The starting design was a nanobody (VHH) paired with a nucleotidyltransferase from Phaeodactylibacter xiamenensis, and the modelling could not place it on that target with confidence. All structures and binding effects here were computed, and none of these binders was made or tested.

Target sequence: MQLKQQHIDIIQRYFSQQPVKRAYLFGSYAKAEADANSDVDILVDLEYKEGIGLLFIEMQLALEDLLKKKVDLVSTKALSKHIAPLIEKDKRLIYEK

Starting nanobody: QVQLVESGGGLVQAGGSLRLSCAASGISEIILAMAWYRQDPGKQRALVARILYSGFTVYDDSVKGRFTISRDNAKNTVHLQMNSLKPEDTAVYYCNAEPFVNRIEYWGQGTQVTVSS

Predicted starting complex, target first:
Amino acid sequence: MQLKQQHIDIIQRYFSQQPVKRAYLFGSYAKAEADANSDVDILVDLEYKEGIGLLFIEMQLALEDLLKKKVDLVSTKALSKHIAPLIEKDKRLIYEK
Amino acid sequence: QVQLVESGGGLVQAGGSLRLSCAASGISEIILAMAWYRQDPGKQRALVARILYSGFTVYDDSVKGRFTISRDNAKNTVHLQMNSLKPEDTAVYYCNAEPFVNRIEYWGQGTQVTVSS
């Protein structure tokens, strides 16, 4: 199951108002392996900003409200060396400023 | 001690307006989210509107264009301006707050809104 276009449109509109340079879908939705209960895994490349910790949590909560799905929001700077190659292999660009 | 105190409920005729207010005290950290929920008899509480510390808002579809949520971060207060009220808006309305670090939700005791036809 792929993420529906209406949800992609919501994500794009939301991120256009945030300090986000790029966003990628990864995990089961990016691989078209998701089911109705799957988390939406989103990788973000952030613009530098003070207070980013609060903003990051706000963005995750806002997306969960808008999509009515659980969202796992991950920053590109938070990727470990062991996980980054796996995500890079399967990620799909869904937003660019 | 955390306390959420709601005010502004009551009886109003259809087409009228009410302004609900809620003041949160006893929370020394940033409040990430403040919200209004409604509860109908025999049902779970349902989100009406939520506002984040940044000012980002989400509304239930049934109230979009009629209700406006706002907050004052310095006073830790949240408001719900309820315009063009309908009998279907009759419910108990609850204030909700979620702090940033301690992510435990806190609830008010509820305020009755009754809209007569």

Residues are numbered sequentially along each chain, not by an antibody scheme. Every edit was made to the nanobody, and each design was compared with the template, the best design up to that point.

## Design 1

The edit was leucine in place of Arg103, a CDR3 residue with no assignable contacts. The predicted effect was negative. The binder's position stayed uncertain, so no contact explained the loss, and the edit was dropped.

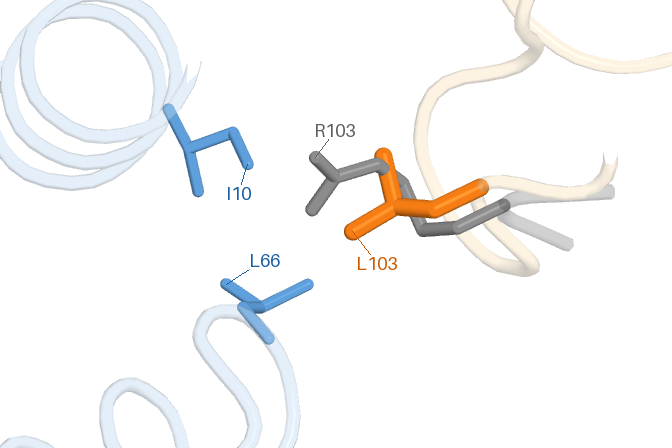
Leucine in place of Arg103 near target Ile10 and Leu66, with the old binder overlaid on the new pose (old side chain gray, new orange, target residues blue). Here and below, any dashes link polar atoms that lie close in one sampled model; the text follows the consensus of the predictions, so the two can differ.

## Design 2

Arginine in place of Leu52 put a positive charge at a CDR2 position with no known partner. This was predicted to be deleterious. No reliable pose emerged to show why, and leucine stayed.

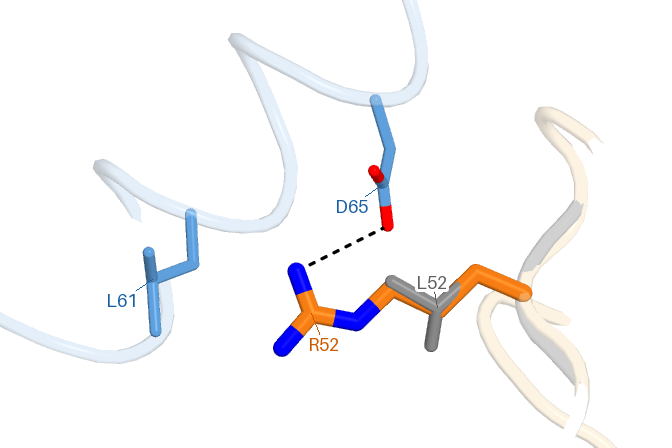
Arginine in place of Leu52 near target Leu61 and Asp65, with the old binder overlaid on the new pose.

## Design 3

This design had asparagine in place of Phe56 in CDR2, plus tryptophan in place of Phe100 and aspartate in place of Arg103 in CDR3. None of the old residues had established contacts. It was inferior by the score and still had no settled position, leaving the cause open.

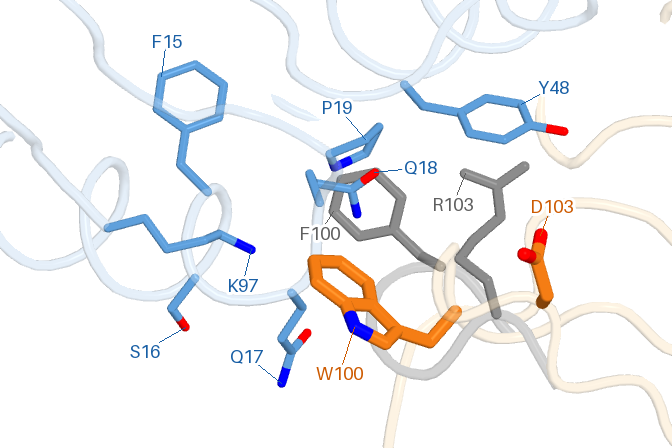
Tryptophan in place of Phe100 and aspartate in place of Arg103, with target Phe15 to Pro19, Tyr48 and Lys97, the old binder overlaid on the new pose.

## Design 4

Serine in place of Arg50 in CDR2 came with glycine in place of Phe100 and tyrosine in place of Arg103, all at positions without defined partners. The result was a predicted loss. Docking remained ambiguous, and no single edit could be blamed.

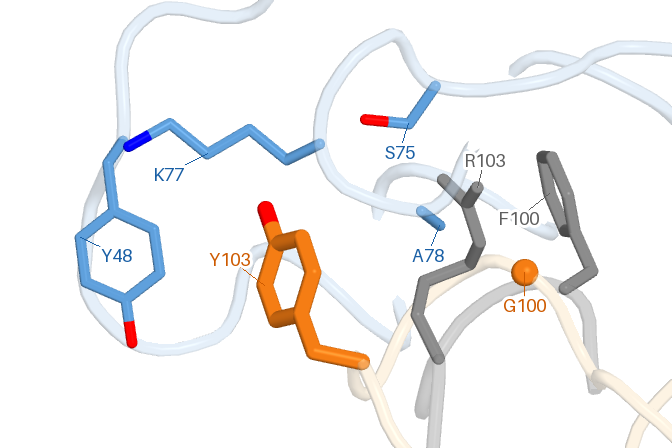
Glycine in place of Phe100 and tyrosine in place of Arg103, with target Tyr48, Ser75, Lys77 and Ala78, the old binder overlaid on the new pose.

## Design 5

Valine in place of Ile104 shortened a CDR3 side chain whose contacts were unknown. The edit was predicted to be neutral. Valine made no consistent contact with the target, which may be why one carbon mattered little. The template kept isoleucine.

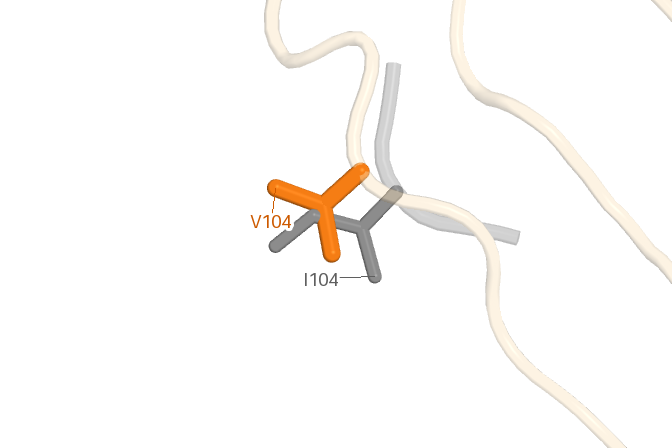
Valine in place of Ile104, with no target residue near enough to draw.

## Design 6

The edits were lysine in place of Tyr53 and arginine in place of Ser54 in CDR2, with methionine in place of Arg103. The old residues had no dependable contacts. Together the edits were predicted to be deleterious, for reasons the still uncertain pose did not reveal, and none was kept.

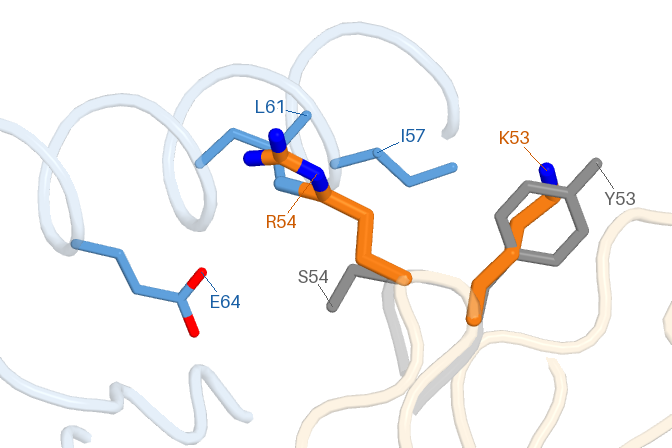
Arginine in place of Ser54 and lysine in place of Tyr53, with target Ile57, Leu61 and Glu64, the old binder overlaid on the new pose.

## Design 7

Aspartate in place of Ser54 added a negative charge where no partner had been identified. It proved inferior by the score. With neither version reliably docked, the loss went unexplained, and the starting design remained the template.

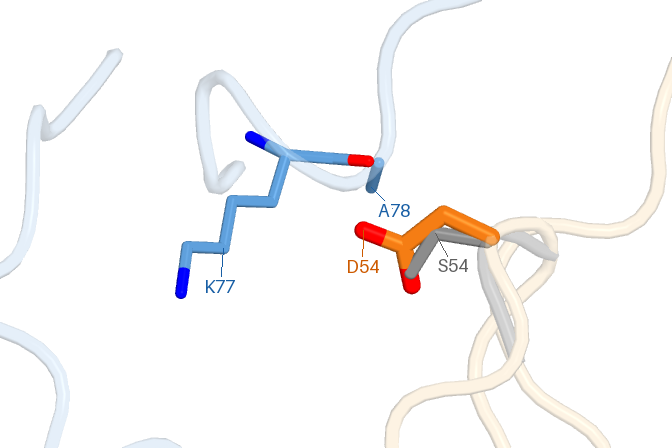
Aspartate in place of Ser54 near target Lys77 and Ala78, with the old binder overlaid on the new pose.

## Design 8

Phenylalanine in place of Leu52 was combined with two CDR3 edits, alanine in place of Pro99 and leucine in place of Arg103. None of the old residues had a defined footing on the target. The predicted gain was large, and this became the template.

The nanobody now settled against a helical surface. Phe52 lay against target Glu58, Leu61 and Ala62, Leu103 met target Ile57, and Ala99 had no lasting contact. The ring and the leucine plausibly covered exposed nonpolar surface, while removing proline may have let CDR3 rearrange. Credit belonged to the combination, since Leu103 alone had been a predicted loss in design 1.

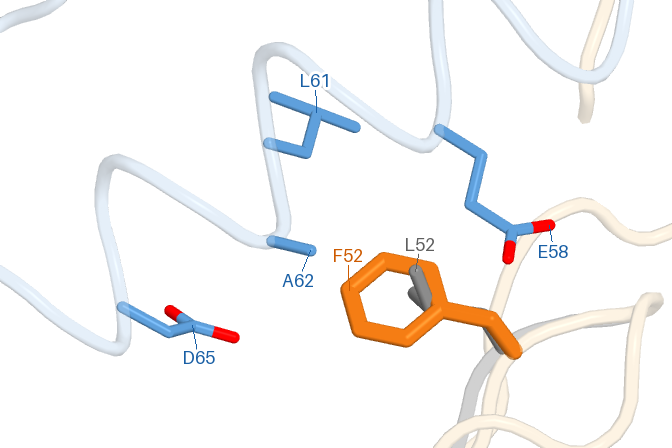
Phenylalanine in place of Leu52, with target Glu58, Leu61, Ala62 and Asp65.

## Design 9

This design carried methionine in place of Leu32 in CDR1, isoleucine in place of Phe52 and leucine in place of Phe56. Leu32 had touched target Leu54, Glu58 and Leu61; Phe52, target Glu58, Leu61 and Ala62; and Phe56, target Tyr14, Ala62 and Leu66.

The predicted effect was strongly negative, and the binder lost its defined position. All three replacements were hydrophobic, which suggested that shape and size mattered as well, though their separate effects were unknown.

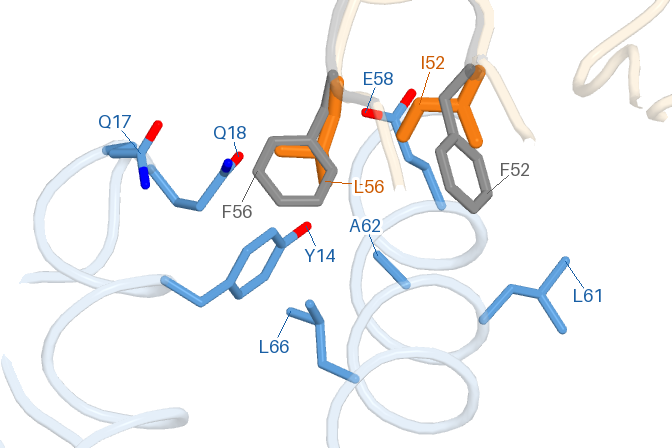
Leucine in place of Phe56 and isoleucine in place of Phe52, with target residues including Tyr14, Leu61, Ala62 and Leu66, the variant overlaid on the template's pose.

## Design 10

CDR2 received glycine in place of Arg50, tyrosine in place of Ser54 and asparagine in place of Phe56. Arg50 had formed a salt bridge with target Asp65. Ser54 had hydrogen-bonded to target Glu58, including through backbone, and Phe56 had rested on target Tyr14, Ala62 and Leu66.

A large predicted loss followed, with no trustworthy pose. Removing a charge pair, a small hydrogen-bonding side chain and an aromatic contact together probably left the loop poorly anchored.

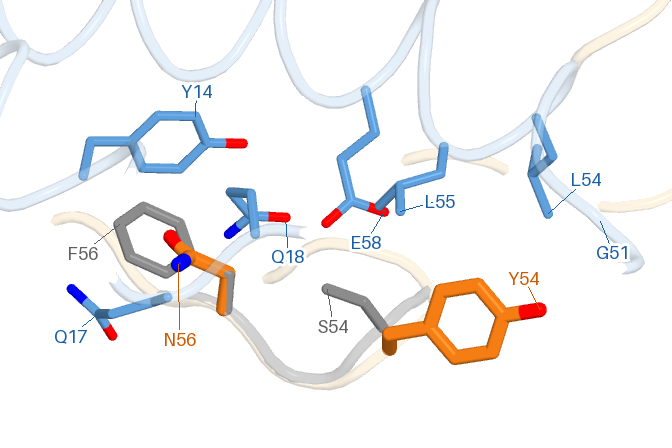
Asparagine in place of Phe56 and tyrosine in place of Ser54, with target residues including Tyr14, Leu54 and Glu58, the variant overlaid on the template's pose.

## Design 11

Tyrosine in place of Phe100 added a hydroxyl to a ring that sat against target Leu54 and Ile57. The edit was predicted to be beneficial and entered the template. Tyr100 kept the same partners and showed no new hydrogen bond, so the contacts did not explain the gain. A polar tip may simply suit a partly exposed ring.

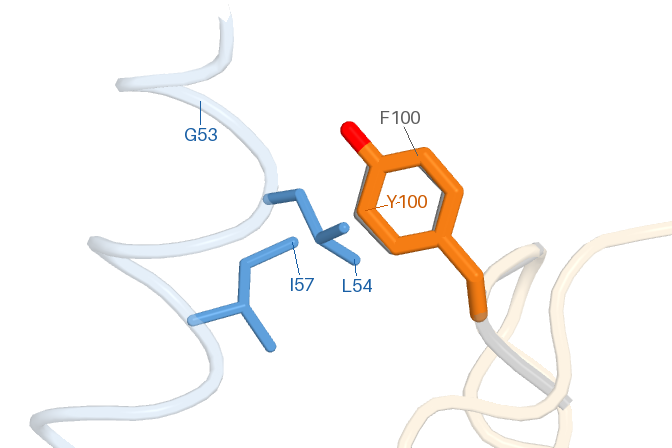
Tyrosine in place of Phe100, with target Gly53, Leu54 and Ile57.

## Design 12

Aspartate in place of Arg50 reversed the charge of the residue paired with target Asp65. The design was far inferior by the score and could no longer be placed reliably. The likely cause was the exchange of a salt bridge for two repelling carboxylates.

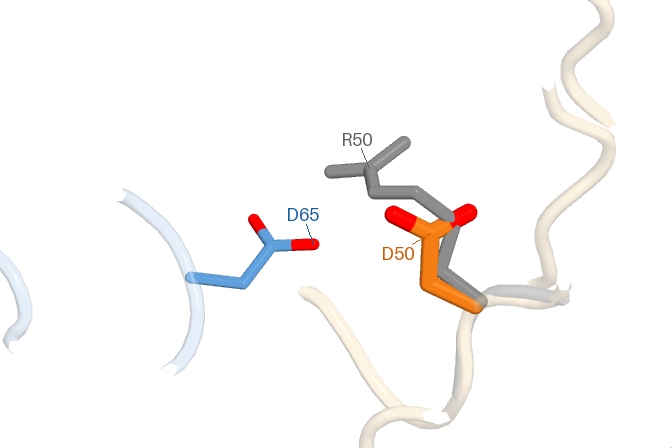
Aspartate in place of Arg50 near target Asp65, with the variant overlaid on the template's pose.

## Design 13

The edits were phenylalanine in place of Tyr53, asparagine in place of Val58 in CDR2, and isoleucine in place of Tyr100. Tyr53 had contacted target Leu54; Val58, target Asp65 and Leu66; and Tyr100, target Leu54 and Ile57.

The set was predicted to be strongly deleterious, and the pose became uncertain. Losing the ring at 100 or making 58 polar could have weakened the packing, but neither was tried alone.

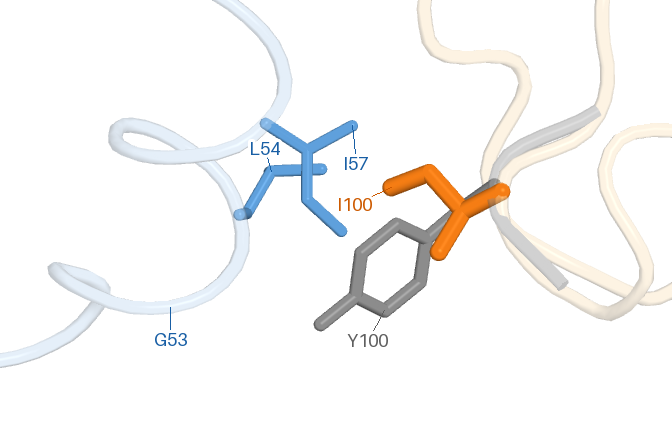
Isoleucine in place of Tyr100, with target Gly53, Leu54 and Ile57, the variant overlaid on the template's pose.

## Design 14

Valine in place of Ile30 in CDR1 accompanied methionine in place of Leu32 and lysine in place of Ser54. Ile30 had touched target Leu54; Leu32, target Leu54, Ile57, Glu58 and Leu61; and Ser54 had hydrogen-bonded to target Glu58.

The predicted loss was large, and no clear binding mode survived. Although its charge complemented target Glu58, lysine may have been too long to stand in for serine. The CDR1 edits could equally have disturbed the fit.

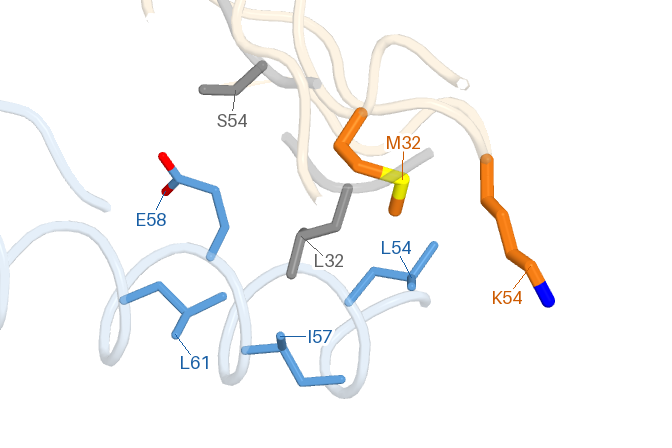
Methionine in place of Leu32 and lysine in place of Ser54, with target Leu54, Ile57, Glu58 and Leu61.

## Design 15

CDR1 took threonine in place of Ser28 and aspartate in place of Glu29, and CDR3 took isoleucine in place of Glu98. The first two old residues had no persistent target contact, while Glu98 grazed target Leu61. The design was superior by the score and became the template.

Thr28 and Asp29 also made no regular contact, and Ile98 only brushed target Leu61, but the unedited framework residue Leu47 now met target Asp65. Removing a charge beside a hydrophobic patch may have helped, though no edit was isolated.

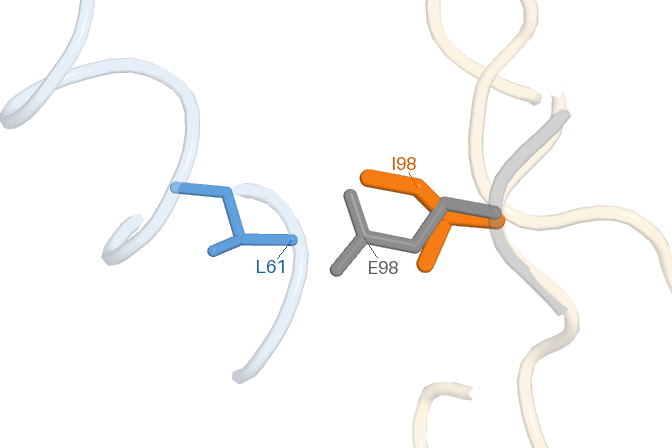
Isoleucine in place of Glu98, with target Leu61.

## Design 16

Lysine in place of Phe52 exchanged the ring lying on target Glu58, Leu61 and Ala62 for a flexible, charged chain. The predicted effect was sharply negative, and the pose lost its definition. Any attraction to target Glu58 apparently could not replace the ring's packing. Arginine had also been unfavorable here in design 2.

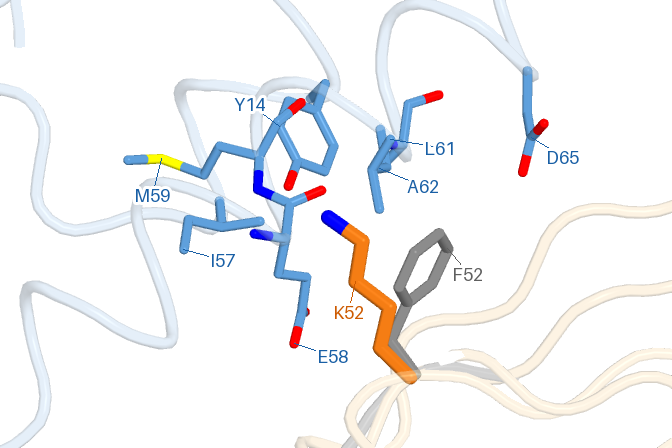
Lysine in place of Phe52, with target residues including Glu58, Leu61, Ala62 and Asp65, the variant overlaid on the template's pose.

## The resulting binder

Design 15 was the best overall, far superior to the start by the score and with a confidently modelled interface. It carried Thr28, Asp29, Phe52, Ile98, Ala99, Tyr100 and Leu103.

Final nanobody: QVQLVESGGGLVQAGGSLRLSCAASGITDIILAMAWYRQDPGKQRALVARIFYSGFTVYDDSVKGRFTISRDNAKNTVHLQMNSLKPEDTAVYYCNAIAYVNLIEYWGQGTQVTVSS

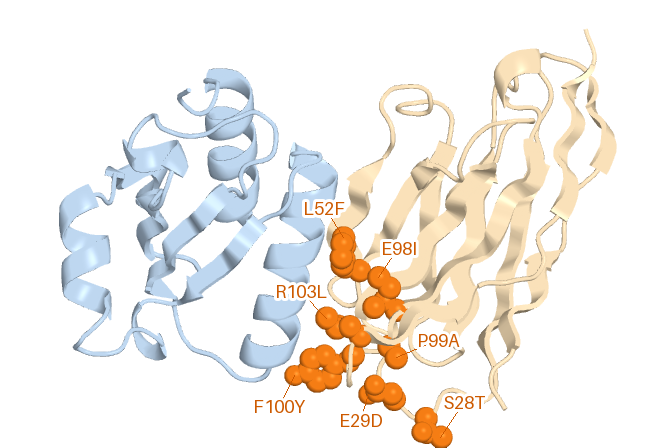
The whole final complex, with the target pale blue, the binder pale orange and side chains that differ from the start as orange spheres.

## What the target wants

The predictions favored hydrophobic cover for the target's helical face from Leu54 to Leu66. Binder Ile30, Leu32, Tyr53, Tyr100 and Leu103 covered the end around target Leu54 and Ile57, with tyrosine preferred to phenylalanine at 100. Binder Phe52 occupied the middle, over target Leu61 and Ala62, while Phe56 and Val58 reached target Leu66, and Phe56 also met target Tyr14.

Two acidic target residues took polar partners: Asp65 paired with the positive binder Arg50, beside Leu47, and Glu58 accepted hydrogen bonds from the small binder Ser54.

The clearest things to avoid, by these predictions, were a negative charge at binder position 50 and a positive charge at 52. Combinations that removed the rings at 52, 56 or 100, put bulk at 54 or placed methionine at 32 were also disfavored, although those edits' individual shares remained unresolved.